Interviewer: Which surface of the target does this binder cover?

Designer: A patch of strands, with neighbouring loops and helices, on the bacterial pyruvoyl-dependent arginine decarboxylase AaxB. The 68-residue minibinder meets it mainly through its first helix and third strand. All structures and binding effects here are a model's plausible estimates, not measurements.

Interviewer: The target sequence is: MMPTPELYTLVAAAAEGEKGLTAFDQALLKAGVGNVNLITVSSILPPGAEFVEELEIPPGSLLPIAYGSITSSQPGAIIAAAVAVGIGPDNNEYGVIMEFSGHCTRQEAEDEVKQMVTEAFQYRGRELKEIKVASVEHRVVRCGSVFAGIPLWYK

The starting binder is: MRYLVRVQYWVRKKGKRYPRYFYFYYDAKDEEEKFGIDDKALELMKKKGILKKYPNAPYKITKTPVPV

The predicted pose of the binder on its target:
């Protein structure tokens, strides 16, 4: 049984590689999550989770994370990934995480993910107090990958 | 391995967002070929005219292994 995570942060990175797998791996390394196994969570920030600037995660850990990523081999393509978390006025309530990626600029990715969080709170009938965002943009040279995520961890 | 790939994208009309999506099957023999799914999804979005109408549509890709 996995315990409910108590901490979170936001990460984003881009990298080039000779192939898709190596580009993605290097993006994960730059984001600080390359030496762990990612366990995808959908869209909920645990109630009471605390924001931290950095997480120290032992290599080989199973890391709960919500993330967006895209990898492209089209030279000159502009790709971006963004992730956002919405937080209400009551820290003991869950938050909502949204992510997306595409052939777009960093600003376009941020605008879209912020709108997704806003809509998620509207659909739930909840007040949105704060949005935290991480994003990255990359111009593909040979094979590029962008990654944006919200890792969840333990005290 | 064969993947059922779901491309979910969002279009905006009159201030409202509408989810749209399509599916395709993709055969990848290893992890490197699996990354070709992203380029294939883009190719299909172009062929379907989605990117002409909505050039920067945000989207998500979900890859589910399925029996061959």
């Amino acid at each position: 049984m996995m315990p409910t995570p108590e901490l979170y942060t936001l990460v984003a990175a881009a990298a080039e590689g000779e192939k898709g797998l190596t580009a993605f791996d290097q993006a994960l390394l730059k984001a600080g999550v390359g030496n762990v196994n990612l366990i995808t969570v959908s869209s909920i920030l645990p109630p009471g989770a605390e924001f931290v600037e950095e997480l120290e995660i032992p290599p080989g850990s199973l890391l709960p994370i919500a993330y967006g990523s895209i990898t492209s081999s089209q030279p000159g393509a502009i790709i971006a990934a963004a992730v956002a978390v919405g937080i209400g006025p009551d820290n003991n309530e869950y938050g909502v995480i949204m992510e997306f990626s595409g052939h777009c600029t960093r600003q376009e990715a941020e605008d879209e993910v912020k709108q997704m969080v806003t809509e998620a709170f509207q659909y739930r009938g909840r007040e949105l107090k704060e949005i935290k965002v991480a994003s990255v943009e990359h111009r593909v040279v040979r094979c590029g990958s962008v990654f944006a995520g919200i890792p969840l961890w333990y005290k | 391995m064969r993947y059922l790939v779901r491309v979910q994208y969002w279009v905006r009309k009159k201030g409202k967002r509408y989810p749209r999506y399509f599916y395709f099957y993709y055969d990848a023999k290893d992890e490197e070929e699996k990354f070709g799914i992203d380029d294939k999804a883009l190719e299909l979005m172009k062929k379907k005219g989605i990117l002409k109408k909505y050039p920067n549509a945000p989207y998500k890709i979900t890859k589910t292994p399925v029996p061959v």

Should I prioritize methionine in place of the binder's Ile61?

Designer: Yes, predicted binding rises, and the mutation is kept. On the third strand, isoleucine makes no lasting contact, whereas the longer methionine grazes target Ile70 and His103. Binder Tyr59 also gains a hydrogen bond to target Gln74, so the benefit may be partly indirect.

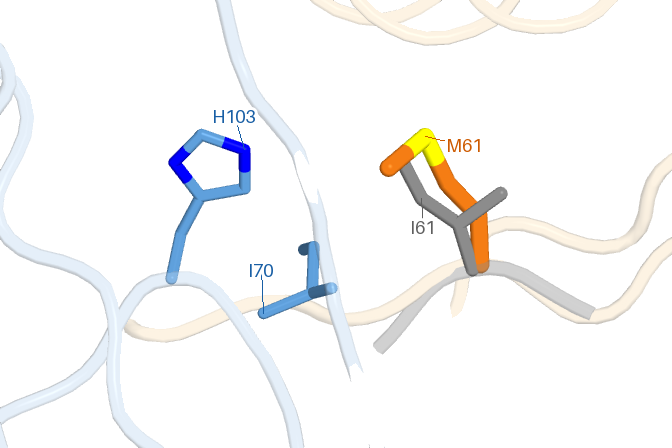
Methionine (orange) in place of Ile61 (gray) near target Ile70 and His103 (blue), with the old binder overlaid on the new pose. Here and below, any dashes link polar atoms that lie close in one sampled model; the text follows the consensus of the predictions, so the two can differ.

Interviewer: With leucine in place of Asp38, do we lose affinity?

Designer: Yes, predicted affinity falls sharply. This aspartate on the binder's helix hydrogen-bonds to target Ser72, Gln74 and His103. Leucine's side chain cannot, which probably explains why the candidate has no reliable bound position.

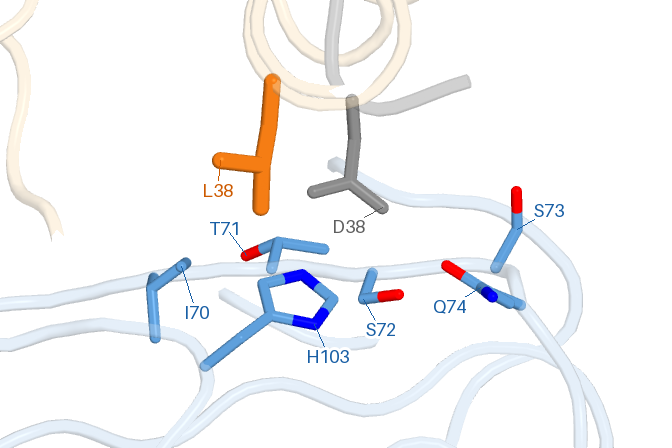
Leucine in place of Asp38, with target Ser72, Gln74 and His103.

Interviewer: Does aspartate in place of Phe35 improve affinity?

Designer: No, computed affinity drops steeply. The ring reaches from the binder's helix to rest against target Gly20, Leu21 and Thr71. With aspartate the docking becomes uncertain, plausibly because a small, charged group cannot replace that hydrophobic cover.

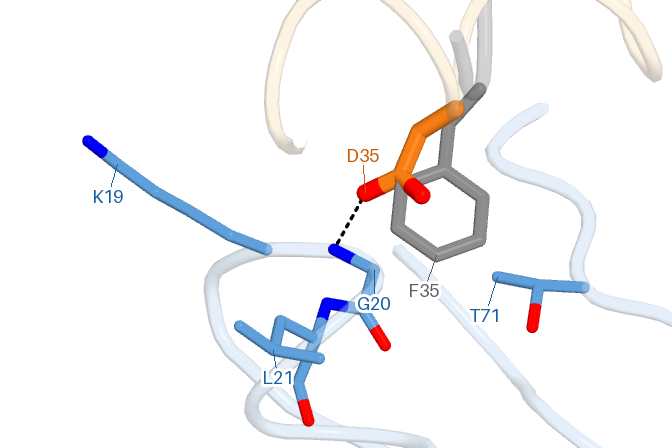
Aspartate in place of Phe35, with target Gly20, Leu21 and Thr71.

Interviewer: Would switching to glycine in place of Asn56 improve the best design so far?

Designer: Yes, it is a predicted improvement, and it carries forward. Neither residue in this binder loop holds a contact with the target, so the contacts don't explain the gain.

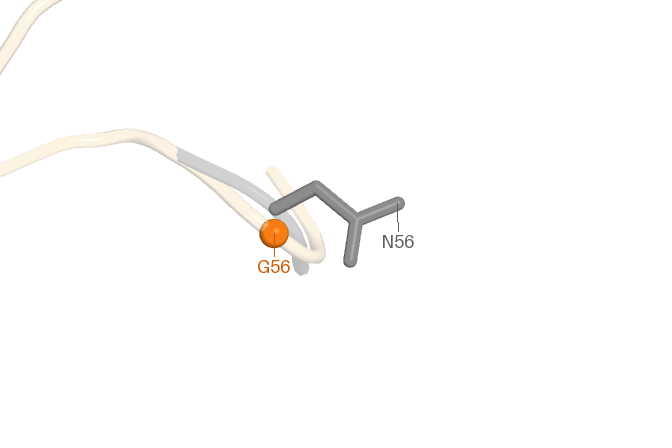
Glycine in place of Asn56, with no target residue close enough to show.

Interviewer: Would you expect glutamate in place of Asp38 to help the binder engage?

Designer: No, I expect it to hinder engagement badly, and no dependable complex emerges. Glutamate keeps the charge but adds a carbon, suggesting that the bonds to target Ser72, Gln74 and His103 need aspartate's shorter reach.

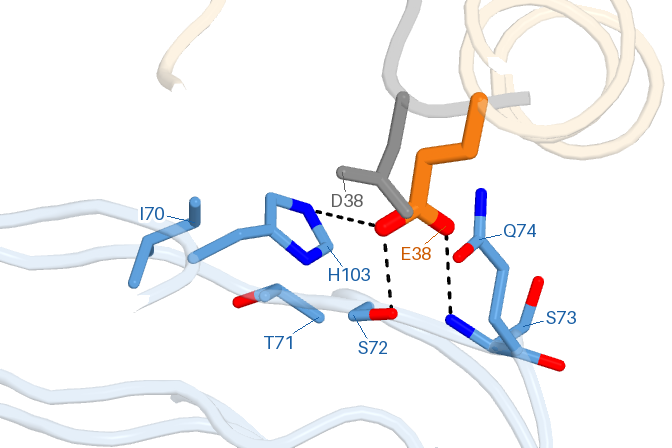
Glutamate in place of Asp38, with target Ser72, Gln74 and His103.

Interviewer: Does threonine in place of Lys60 deserve priority?

Designer: Yes, predicted binding rises greatly, so it stays. Lysine, on the binder's third strand, lies against target Phe100 and Ser101. Threonine keeps the Phe100 contact and hydrogen-bonds to the Ser101 backbone, so its short hydroxyl-bearing side chain may fasten the strands together.

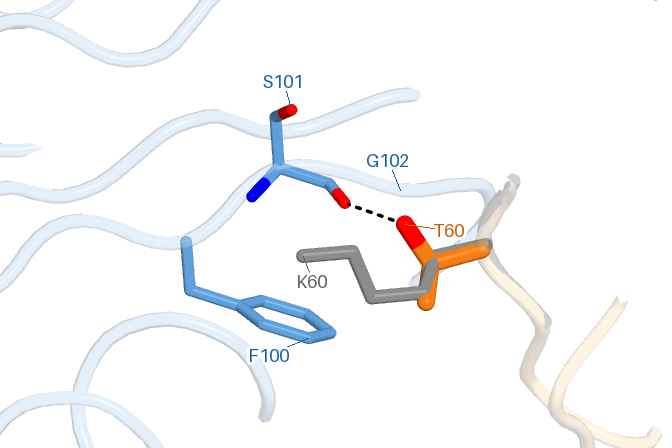
Threonine in place of Lys60, with target Phe100, Ser101 and Gly102.

Interviewer: Do we lose affinity with tryptophan in place of Glu32 plus valine in place of Thr60?

Designer: Yes, modelled affinity falls heavily, and the binder's placement is uncertain. Glu32, on its helix, touches target Lys19 and hydrogen-bonds to the backbone of Gly20 and Leu21. Tryptophan lacks that carboxylate, and valine lacks threonine's hydroxyl for target Ser101. Either or both could be responsible.

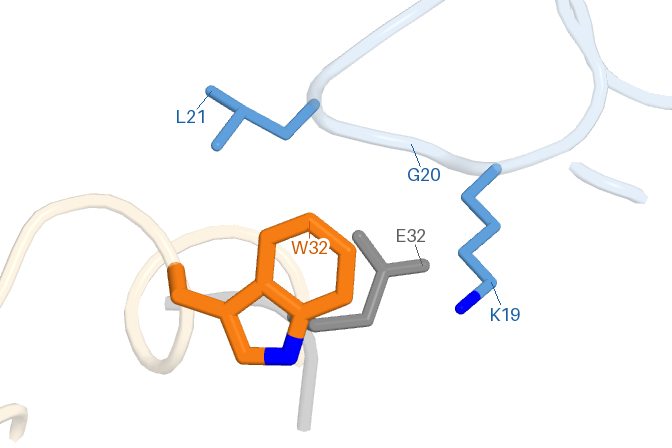
Tryptophan in place of Glu32, with target Lys19, Gly20 and Leu21.

Interviewer: Tell me whether phenylalanine in place of both Leu42 and Tyr59 improves affinity.

Designer: Yes, predicted affinity improves, and both are kept. Like their predecessors, Phe42 on the binder's helix leans on target Gln74, and Phe59 on its strand lies against target His103, bonding backbone to backbone. Target Gln74 trades its hydrogen bonding with binder Asp38 for a bond to Asp39. Neither mutation can be credited alone.

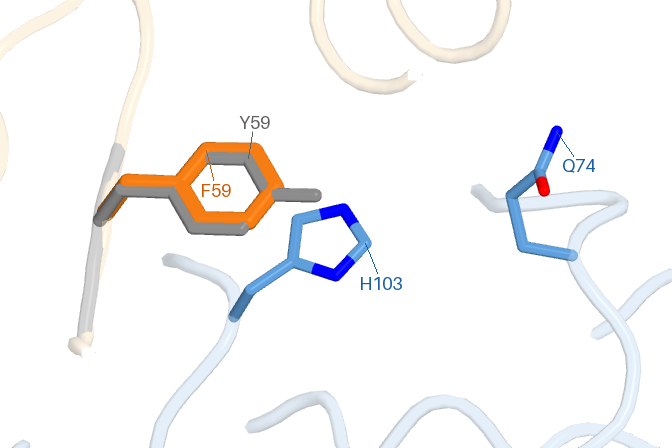
Phenylalanine in place of Tyr59, with target Gln74 and His103.

Interviewer: Would the candidate with valine in place of Glu32 be an upgrade?

Designer: No, it is a predicted setback. Valine only brushes target Leu21, giving up the Lys19 contact and the backbone bonds to Gly20 and Leu21 that probably anchor the binder's helix. Binder Pro58 also loses touch with target Cys104.

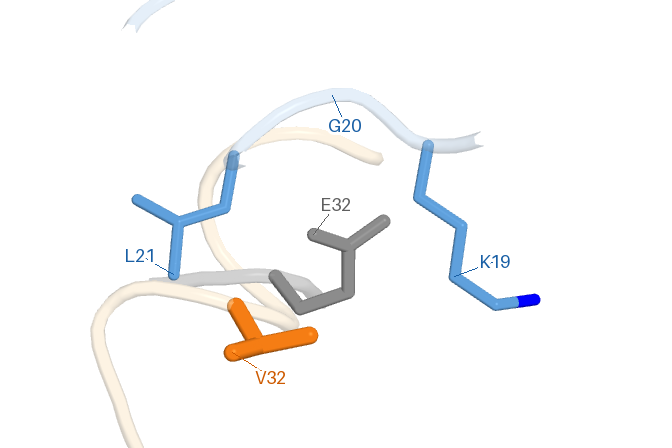
Valine in place of Glu32, with target Lys19, Gly20 and Leu21.

Interviewer: Should serine in place of Phe35 help engagement?

Designer: No, it is expected to hinder it severely. Serine keeps none of the ring's packing against target Gly20, Leu21 and Thr71, and binder Glu32 loses its contacts too. The ring may therefore help hold that glutamate in position.

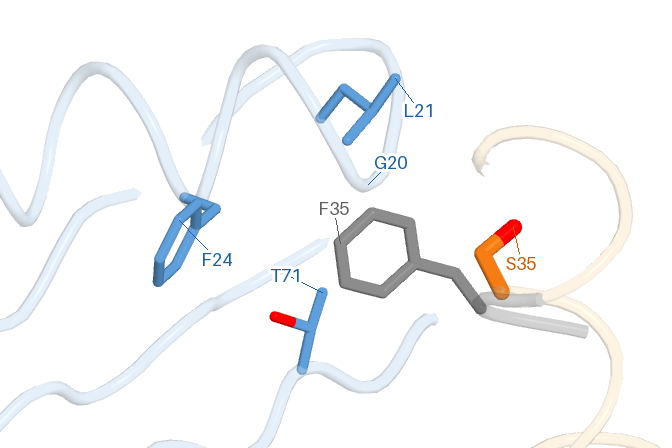
Serine in place of Phe35, with target Gly20, Leu21, Phe24 and Thr71.

Interviewer: Should I prioritize isoleucine in place of Arg17?

Designer: There is no particular reason to, as predicted binding is about unchanged. Arginine, on the binder's second strand, only skims target Glu112, and isoleucine makes no lasting contact. That touch seems to matter little, and arginine stays.

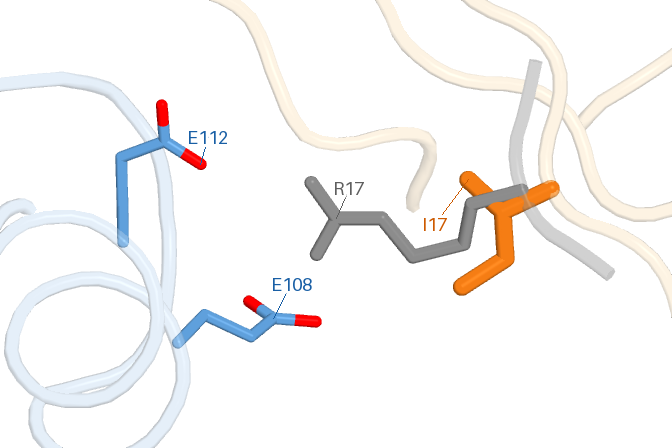
Isoleucine in place of Arg17, with target Glu108 and Glu112.

Interviewer: Does lysine in place of Arg17, with tryptophan in place of Phe59, cost affinity?

Designer: No, computed affinity is roughly kept, though the pair is not adopted. Tryptophan preserves the packing and backbone bond with target His103, so another aromatic seems acceptable. Lysine loses the faint touch on target Glu112, and binder Pro58 parts from target Cys104.

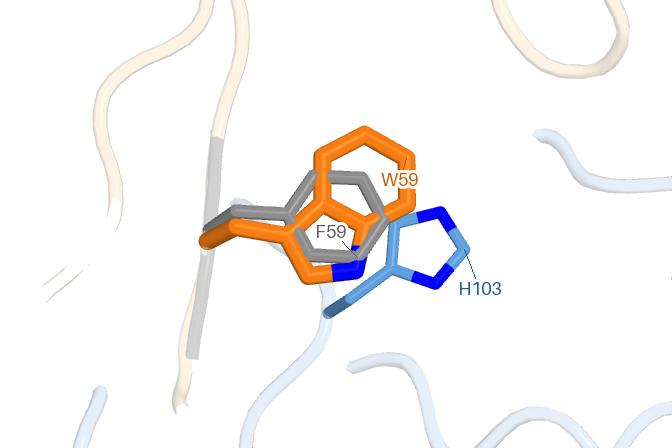
Tryptophan in place of Phe59, with target His103.

Interviewer: Does lysine in place of Phe59 improve affinity?

Designer: No, predicted affinity drops sharply, leaving no trustworthy bound arrangement. Lysine could in principle make the same backbone bond to target His103, so the missing ingredient is probably the ring that tyrosine, phenylalanine and tryptophan all lay against it.

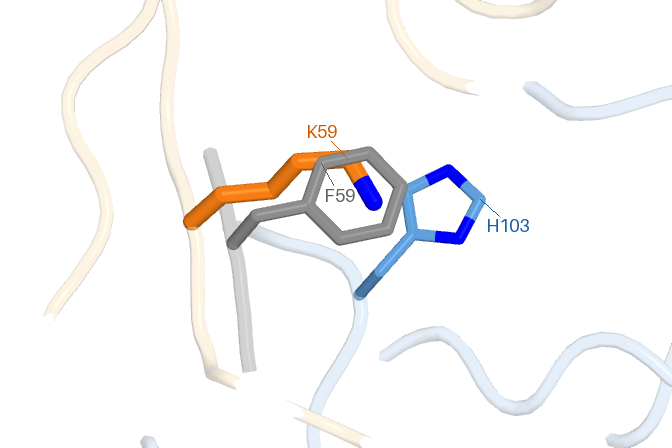
Lysine in place of Phe59, with target His103.

Interviewer: Would valine in place of Arg17 plus isoleucine in place of Asp39 improve on the best design so far?

Designer: No, it is a large predicted setback. On the binder's helix, Asp39's hydrogen bond to target Gln74 gives way to a slight touch on Ser73. Binder Phe35 gains target Phe24 and binder Asp38 bonds to the target's Thr71 backbone, but binder Glu32 loses its hold. Valine makes no lasting contact. Since position 17 tolerates other changes, isoleucine is the likelier cause, though it is not tested alone.

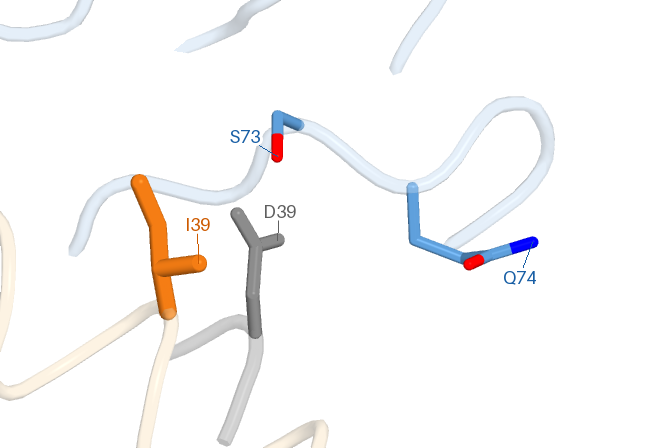
Isoleucine in place of Asp39, with target Ser73 and Gln74.

Interviewer: Would you expect tyrosine in place of Thr60 to help?

Designer: No, I expect it to hinder engagement. Tyrosine still meets target Phe100, but the bond to the Ser101 backbone disappears, presumably because its hydroxyl sits too far out.

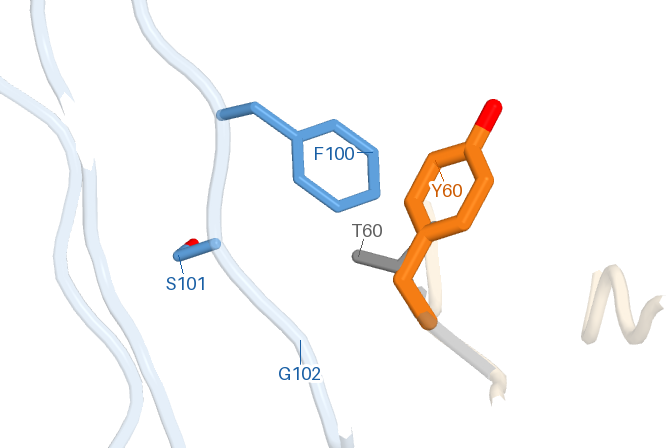
Tyrosine in place of Thr60, with target Phe100, Ser101 and Gly102.

Interviewer: Should I prioritize lysine in place of Glu32 together with glutamate in place of Asp39?

Designer: No, predicted binding falls greatly. Lysine rests against target Leu21 but cannot accept hydrogen bonds from the backbone there, and glutamate merely grazes target Gln74, where aspartate makes a bond. Both losses may contribute.

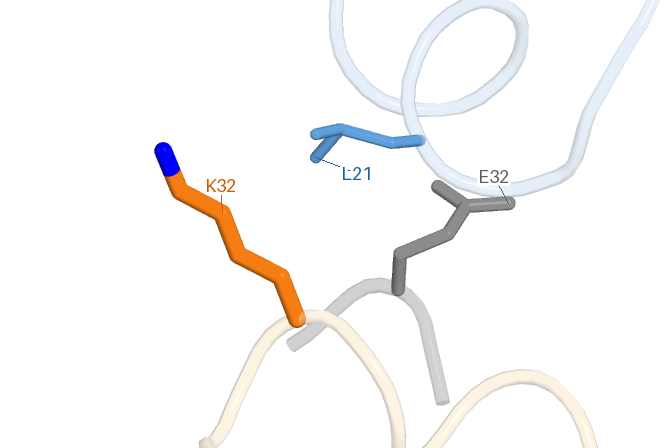
Lysine in place of Glu32 near target Leu21, with the old binder overlaid on the new pose.

Interviewer: Which design comes out best overall?

Designer: The one carrying Phe42, Gly56, Phe59, Thr60 and Met61. It is predicted to bind far better than the start, with a confidently modelled interface.

Its sequence is: MRYLVRVQYWVRKKGKRYPRYFYFYYDAKDEEEKFGIDDKAFELMKKKGILKKYPGAPFTMTKTPVPV

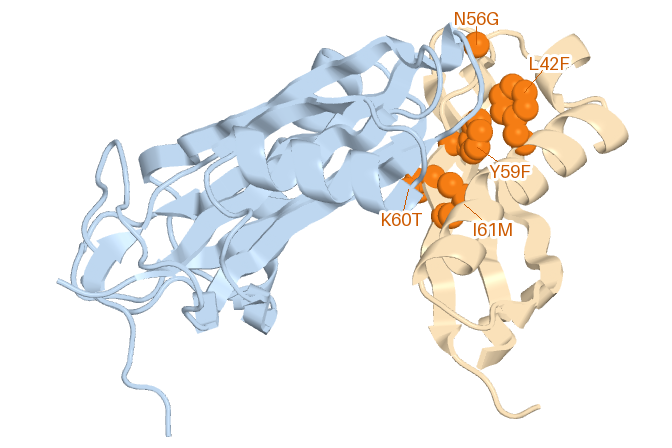
The whole final complex, with the target pale blue, the binder pale orange and side chains that differ from the start as orange spheres.

Interviewer: What does this target want from a binder?

Designer: On the binder's helix, the predictions favor glutamate at 32 for the backbone of target Gly20 and Leu21, with phenylalanine at 35 packed alongside. They favor short aspartates at 38 and 39 for target Ser72, His103 and Gln74, with Phe42 also resting on that glutamine.

On the third strand, they favor an aromatic at 59 against target His103, threonine at 60 for target Phe100 and the Ser101 backbone, and methionine at 61. Glycine is preferred at loop position 56, while position 17 seems permissive.

They argue against removing the rings at 35 and 59, or replacing the hydrogen-bonding side chains at 32, 38, 39 and 60 with greasy or longer ones. At 38, even keeping the charge is not enough.